# Designing a minibinder against PhnB

The target was the PhnB protein from Verrucomicrobiales.

Target sequence: MSTSTTPIYVPVGYRSITPSLTVKDASVALKFYEAAFGAVLGLRLTDPQTGGVAHAEFRIGDSTLMISDEYPGYQCWAPEVGKGGLFMIYVPDVDAAFQKALKVGAFEVQGPADQFYGDRTARVNDPFGYRWTLAQRVKDVSEAEMTRLMAKWQAA

Starting minibinder: MKEFKVKVVNLEKEEFLDYKVSEELFEELKEESKKPPKQIIVVLDGKEYKGILKVYVTPEKNSAVIFQEELPQ

Here is the predicted structure of the unmutated complex.
Amino acid sequence: MSTSTTPIYVPVGYRSITPSLTVKDASVALKFYEAAFGAVLGLRLTDPQTGGVAHAEFRIGDSTLMISDEYPGYQCWAPEVGKGGLFMIYVPDVDAAFQKALKVGAFEVQGPADQFYGDRTARVNDPFGYRWTLAQRVKDVSEAEMTRLMAKWQAA
Amino acid sequence: MKEFKVKVVNLEKEEFLDYKVSEELFEELKEESKKPPKQIIVVLDGKEYKGILKVYVTPEKNSAVIFQEELPQ
């Protein structure tokens, strides 16, 4: 019995989109993501010429991300701190997650607050160029109610 | 009035130290952070720290973090 002719095109454990982060110090960044967000390291491939991280994979909750050191030959450059992509992480306790992230080296952008759309959120910038919203769904808000609340929020 | 802060972080030992620093020192750290990553040495309150520097600047906040590396065996 053979299944080798047409593999399933999305590997097990992945989704159609997987974020790929470029940072200057991926080995340090991986330790930071473990401490701040509970990241679990998976595959790690070392660049034999530099000793750096050519490619690594880590999981936060049910989501896989990739990370590497800068690779100029493929025009992969780290963003400046505060200038990179923005991600949202759903966590069971935003207040605790925010304090943990700051403790281990993240930079505060916005402390925990309830938002009109039903999440309690906080925002930090990591030291490697990426931005993170920590979120906890605390209330279900319908699309119609969000539209009404958004109008009030802007008028205030 | 802006404050200038440096945090020293040792993730392996779970040690975290906060310092207020002069604007002059912070501007030197900011310029150093623009260079390719390398270990820096900085003296804070008479103590020497060696690690990898990251800097974050907004109109309201000027913050840096130094990640201390674990010593070789």

All structures and binding effects here were computed rather than measured, so they may be mistaken.

## The central strands and nearby loops

The first candidate combined V55→I and F67→L. In the starting binder, our baseline, V55 only grazed the target's V81 and F107, while F67 packed against its V28, F32, P127 and F128. Against the baseline, the variant lost on predicted affinity. The pose shifted, I55 made no steady contact, and L67 kept only F128. Losing the ring may have hurt, but the edits could not be judged separately.

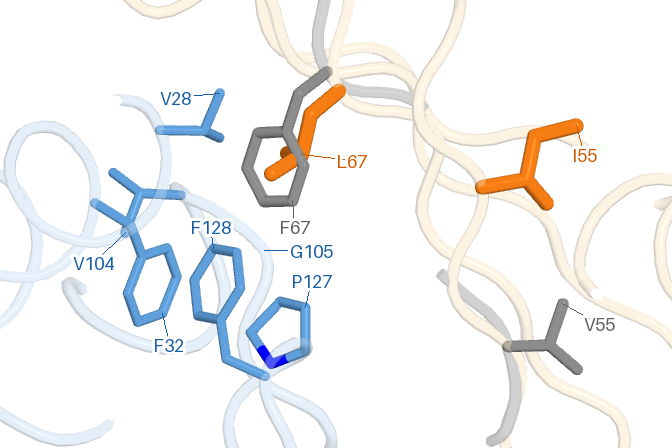
F67→L and V55→I near the target's V28, F32, P127 and F128, with old side chains in gray, new ones in orange and target residues in blue. The close-ups each come from a single predicted structure, whose polar contacts are dashed; the text goes by what most predictions agree on, which may be fewer bonds.

The next candidate paired F67→L with K54→H, where the lysine had rested on the target's P127 and F128. Next to the baseline, it was predicted to bind worse. H54 kept those neighbors and hydrogen-bonded to the P127 backbone, while L67 missed F32. The shared leucine was the natural suspect, though it was never tried alone.

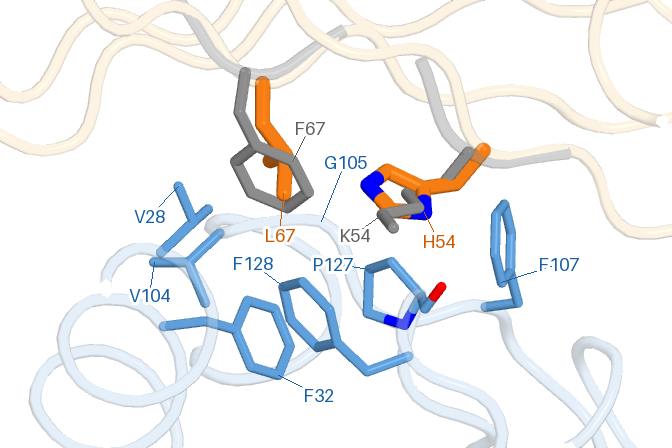
F67→L and K54→H beside the target's V28, F32, P127 and F128.

K61→R changed a loop residue that just brushed the target's E108. What it did, basically, was leave predicted binding about as it was, so it was not kept. The arginine hydrogen-bonded to the E108 backbone and packed on V109. Such contacts may be worth little at an edge where water competes for them.

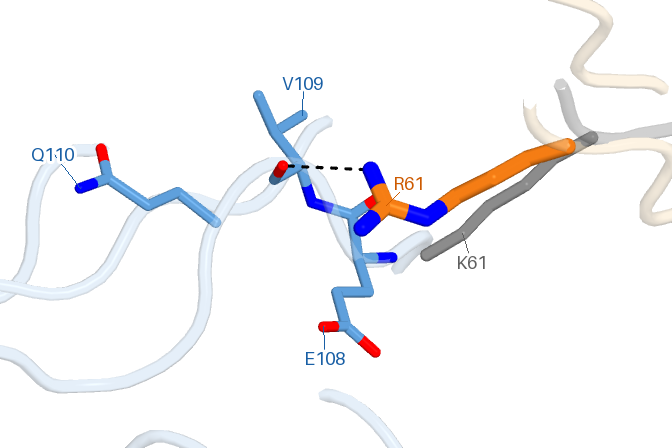
K61→R with the target's E108, V109 and Q110.

Y56→F removed the hydroxyl from a tyrosine that packed on the target's V81, F107 and N125 and hydrogen-bonded to N125. The result was a predicted affinity gain, and this became the baseline. The ring now lay against the target's V28, P127 and F128, while the binder's K54 moved over to D25 and V28. Without a hydroxyl needing a polar partner, the ring could probably settle into this greasier patch.

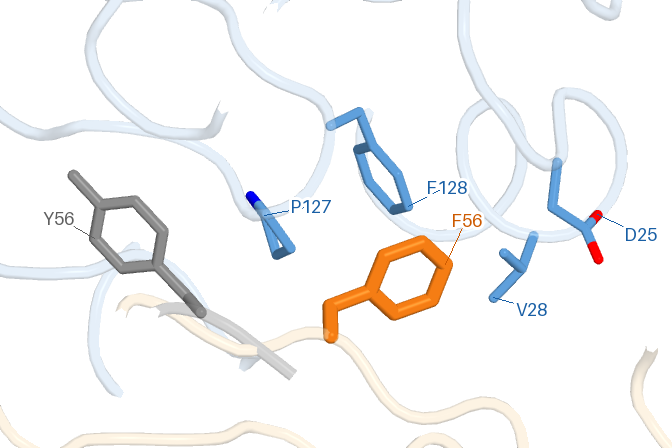
Y56→F near the target's D25, V28, P127 and F128, with the old binder laid onto the new pose.

Next came E12→D with F56→L. E12 formed a salt bridge with the target's K31, and F56 sat on V28, P127 and F128. Given these edits, predicted binding dropped sharply. D12 preserved the bridge, but L56 left the ring's patch for V81 and F107, which pointed to position 56 as the likelier cause.

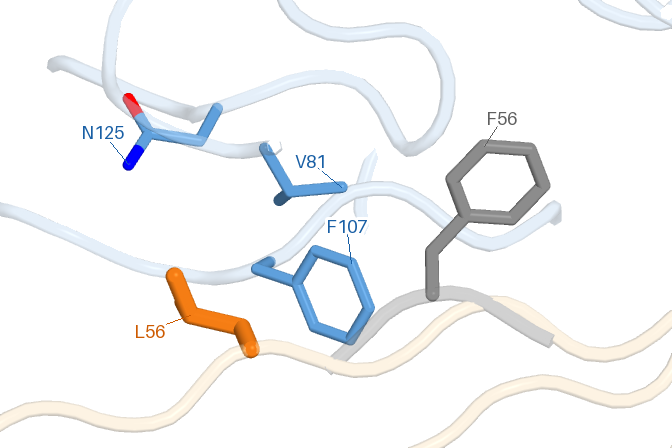
F56→L near the target's V81, F107 and N125, with the old binder laid onto the new pose.

S63→T added a methyl group to a serine lying against the target's F107. The variant lost heavily to the baseline on predicted affinity. T63 still touched F107, but the binder's F56 came away from V28, and its T58 from V81. The spot may be too tight for a branched side chain, so that even a methyl disturbs the surrounding fit.

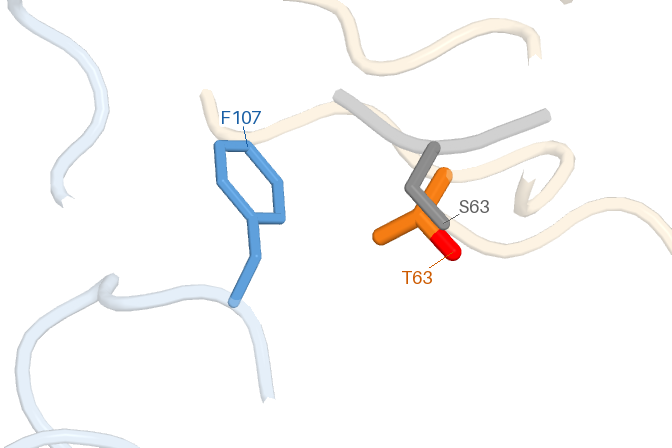
S63→T against the target's F107.

F56→L was then tried alone, again replacing the ring on the target's V28, P127 and F128. It was predicted to bind far worse than the baseline. The complex could not be placed with confidence, leaving no trustworthy new contacts to read. Still, this edit was enough for a large predicted loss without E12→D, perhaps because leucine cannot supply a ring's broad, flat face.

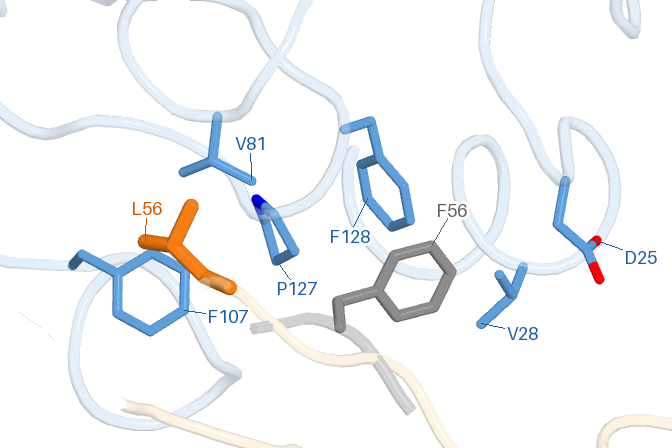
F56→L laid onto the earlier design's pose, among the target's D25, V28, V81, F107, P127 and F128.

## The loop facing the target's helices

L11→F enlarged a loop residue that touched the target's K31, F32 and V104. Its effect was to boost predicted binding, and it was carried forward. F11 packed on K31, F32 and A35, although the binder's V9 lost touch with V104 and its F67 with F32. A ring plausibly covers this helix surface more fully, including the space over the small A35.

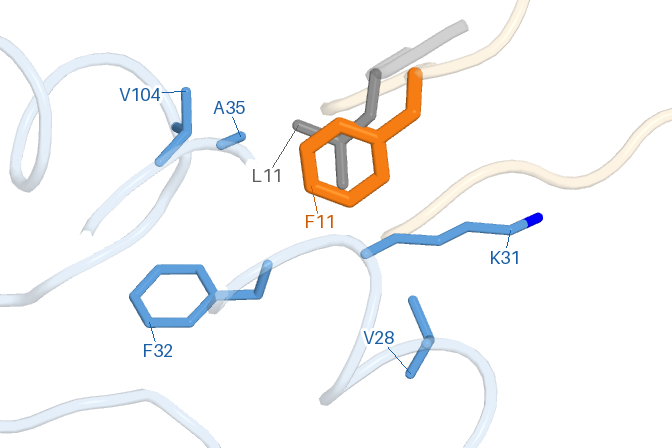
L11→F among the target's V28, K31, F32, A35 and V104.

F11→M then swapped that ring on K31, F32 and A35 for a flexible chain. The outcome was a large predicted affinity loss. M11 reached the target's A35 and V104 but not K31 or F32. Since phenylalanine beat both leucine and methionine, shape seemed to matter here beyond greasiness alone.

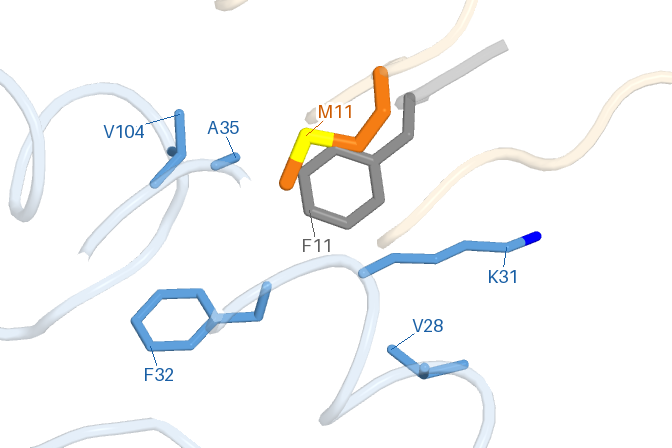
F11→M among the target's V28, K31, F32, A35 and V104.

## Around the target's F107 and P127

P36→K and T58→D arrived together. P36 had no steady contact with the target, and T58 packed on its F107. With this pair, predicted binding rose, and both edits joined the baseline. K36 stayed clear of the interface, while D58 packed on V81 and F107 and hydrogen-bonded to N125. The binder's K61 also picked up V109, and its V65 picked up G105. The contacts made D58 the likelier contributor, but neither edit was isolated.

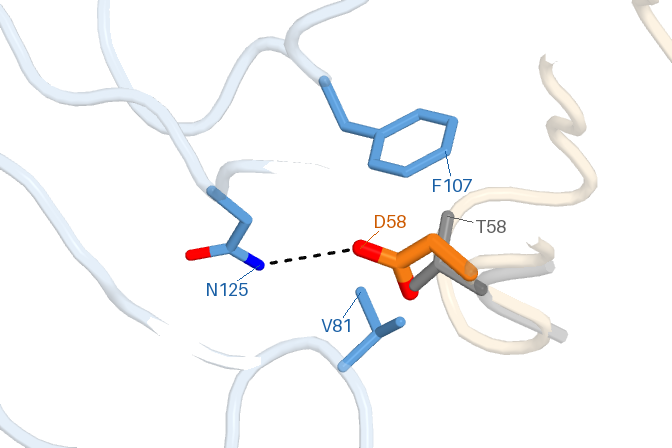
T58→D with the target's V81, F107 and N125.

F56→V put a small, branched residue in place of the ring on the target's V28, P127 and F128. Against the baseline, it lost on predicted affinity. V56 touched F107 and P127, the binder's D58 lost its hydrogen bond to N125, and its E69 came near the target's like-charged D25. As with leucine, an aliphatic side chain apparently could not fill the ring's place.

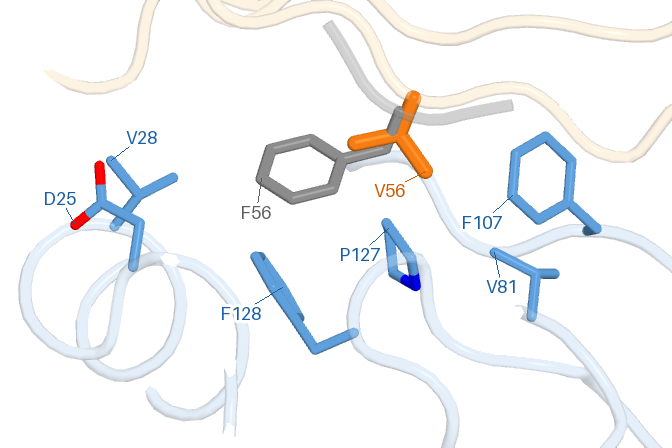
F56→V among the target's D25, V28, V81, F107, P127 and F128.

## The rim of the interface

K7→Y replaced a lysine that packed on the target's K103 and G105 and hydrogen-bonded to the K103 backbone. Next to the baseline, this candidate was predicted to bind worse. Y7 merely skimmed L102, and a new salt bridge between the binder's E60 and the target's K83 did not compensate. Lysine's flexible, charged tip probably suits the exposed backbone at this helix end better than a stiff ring does.

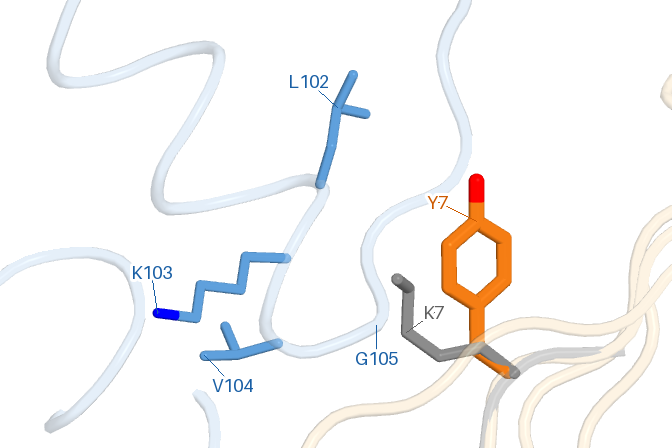
K7→Y beside the target's L102, K103, V104 and G105.

D58→N neutralized the aspartate that packed on the target's V81 and F107 and hydrogen-bonded to N125. This left predicted binding essentially unchanged, and D58 stayed. N58 kept the packing but not the hydrogen bond, suggesting that neither the charge nor that bond was crucial.

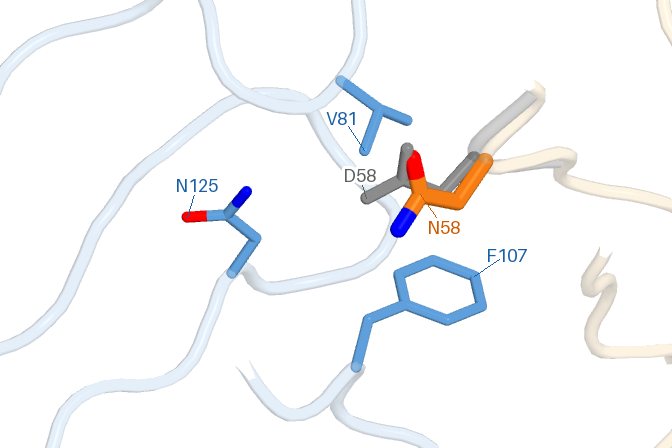
D58→N with the target's V81, F107 and N125.

F16→Y added a hydroxyl to a ring resting on the target's K103 and V104. It reached rough parity in predicted affinity and was not adopted. Y16 touched the same residues, so the ring likely did the work while the hydroxyl pointed harmlessly into water.

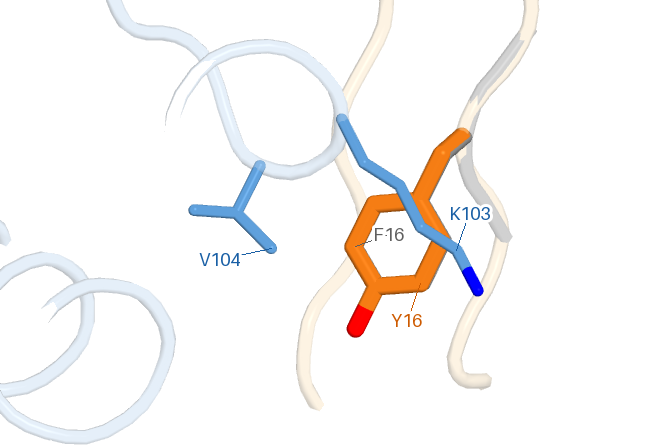
F16→Y against the target's K103 and V104.

## The hairpin at the center

F67→V shrank a side chain that, in this baseline, packed on the target's V28, P127 and F128. Given this edit, predicted binding dropped. V67 held only V28, and the binder's V65 lost P127. Valine was probably too short to span the patch, consistent with the earlier candidates carrying leucine here.

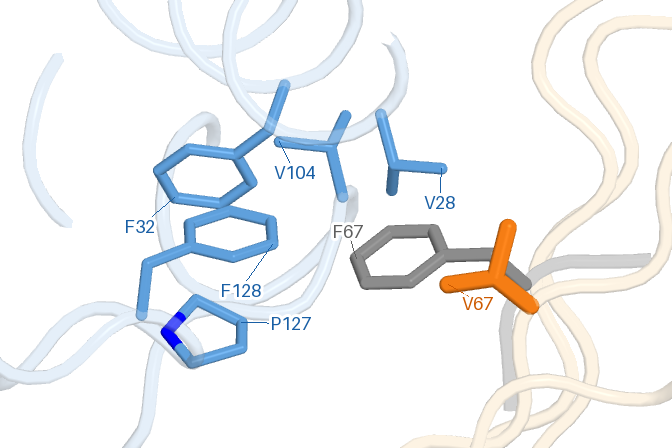
F67→V among the target's V28, F32, V104, P127 and F128.

V65→I lengthened a valine nestled against the target's G105, F107 and P127. The variant trailed the baseline in predicted affinity. I65 kept G105 and P127 but lost F107, and the binder's D58 no longer hydrogen-bonded to N125. As at position 63, extra bulk may have nudged the sheet out of place.

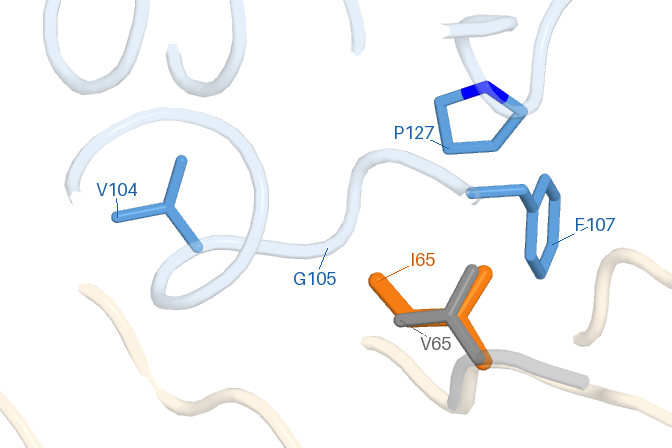
V65→I with the target's V104, G105, F107 and P127.

V57→Y and A64→M enlarged residues with only glancing contacts, V57 with the target's V81 and F107, and A64 with F107. The pair was predicted to bind worse than the baseline. The new side chains were just as peripheral, so the contacts did not explain the loss.

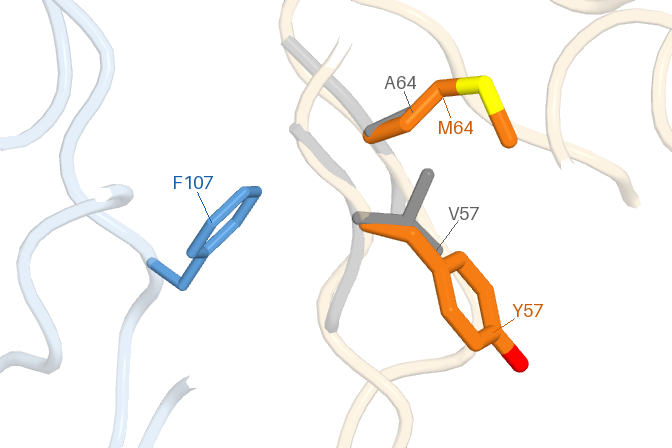
V57→Y and A64→M near the target's F107.

## What this target wants

The best design carried L11→F, P36→K, Y56→F and T58→D. Its predicted binding was far better than the starting binder's, and its interface was modelled with confidence.

Final sequence: MKEFKVKVVNFEKEEFLDYKVSEELFEELKEESKKKPKQIIVVLDGKEYKGILKVFVDPEKNSAVIFQEELPQ

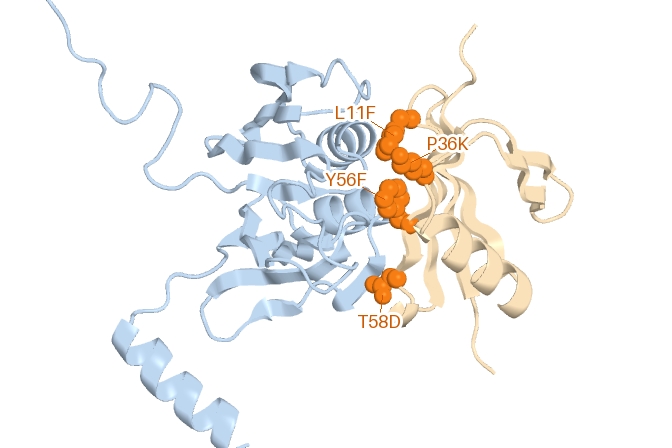
The final complex, with the target in pale blue, the binder in pale orange and side chains that differ from the start as orange spheres.

The predictions favored phenylalanines at the heart of the binder's interface: F56 and F67 on the target's V28, P127 and F128, and F11 on its K31, F32, A35 and V104. Beside the target's F107, they favored small side chains, serine at binder position 63 and valine at 65. At binder position 7, they preferred lysine, reaching the target's K103 backbone.

The rim was more forgiving. Binder position 58 accepted aspartate or asparagine, 16 phenylalanine or tyrosine, and 61 lysine or arginine. The final model also had salt bridges from the binder's K54 to the target's D25 and from E69 to K31, though their value was not tested separately.

The predictions argued against aliphatic replacements for the central rings, tyrosine at binder positions 7 and 56, and added bulk at 63 or 65. Overall, they favored a close hydrophobic fit over extra hydrogen bonds.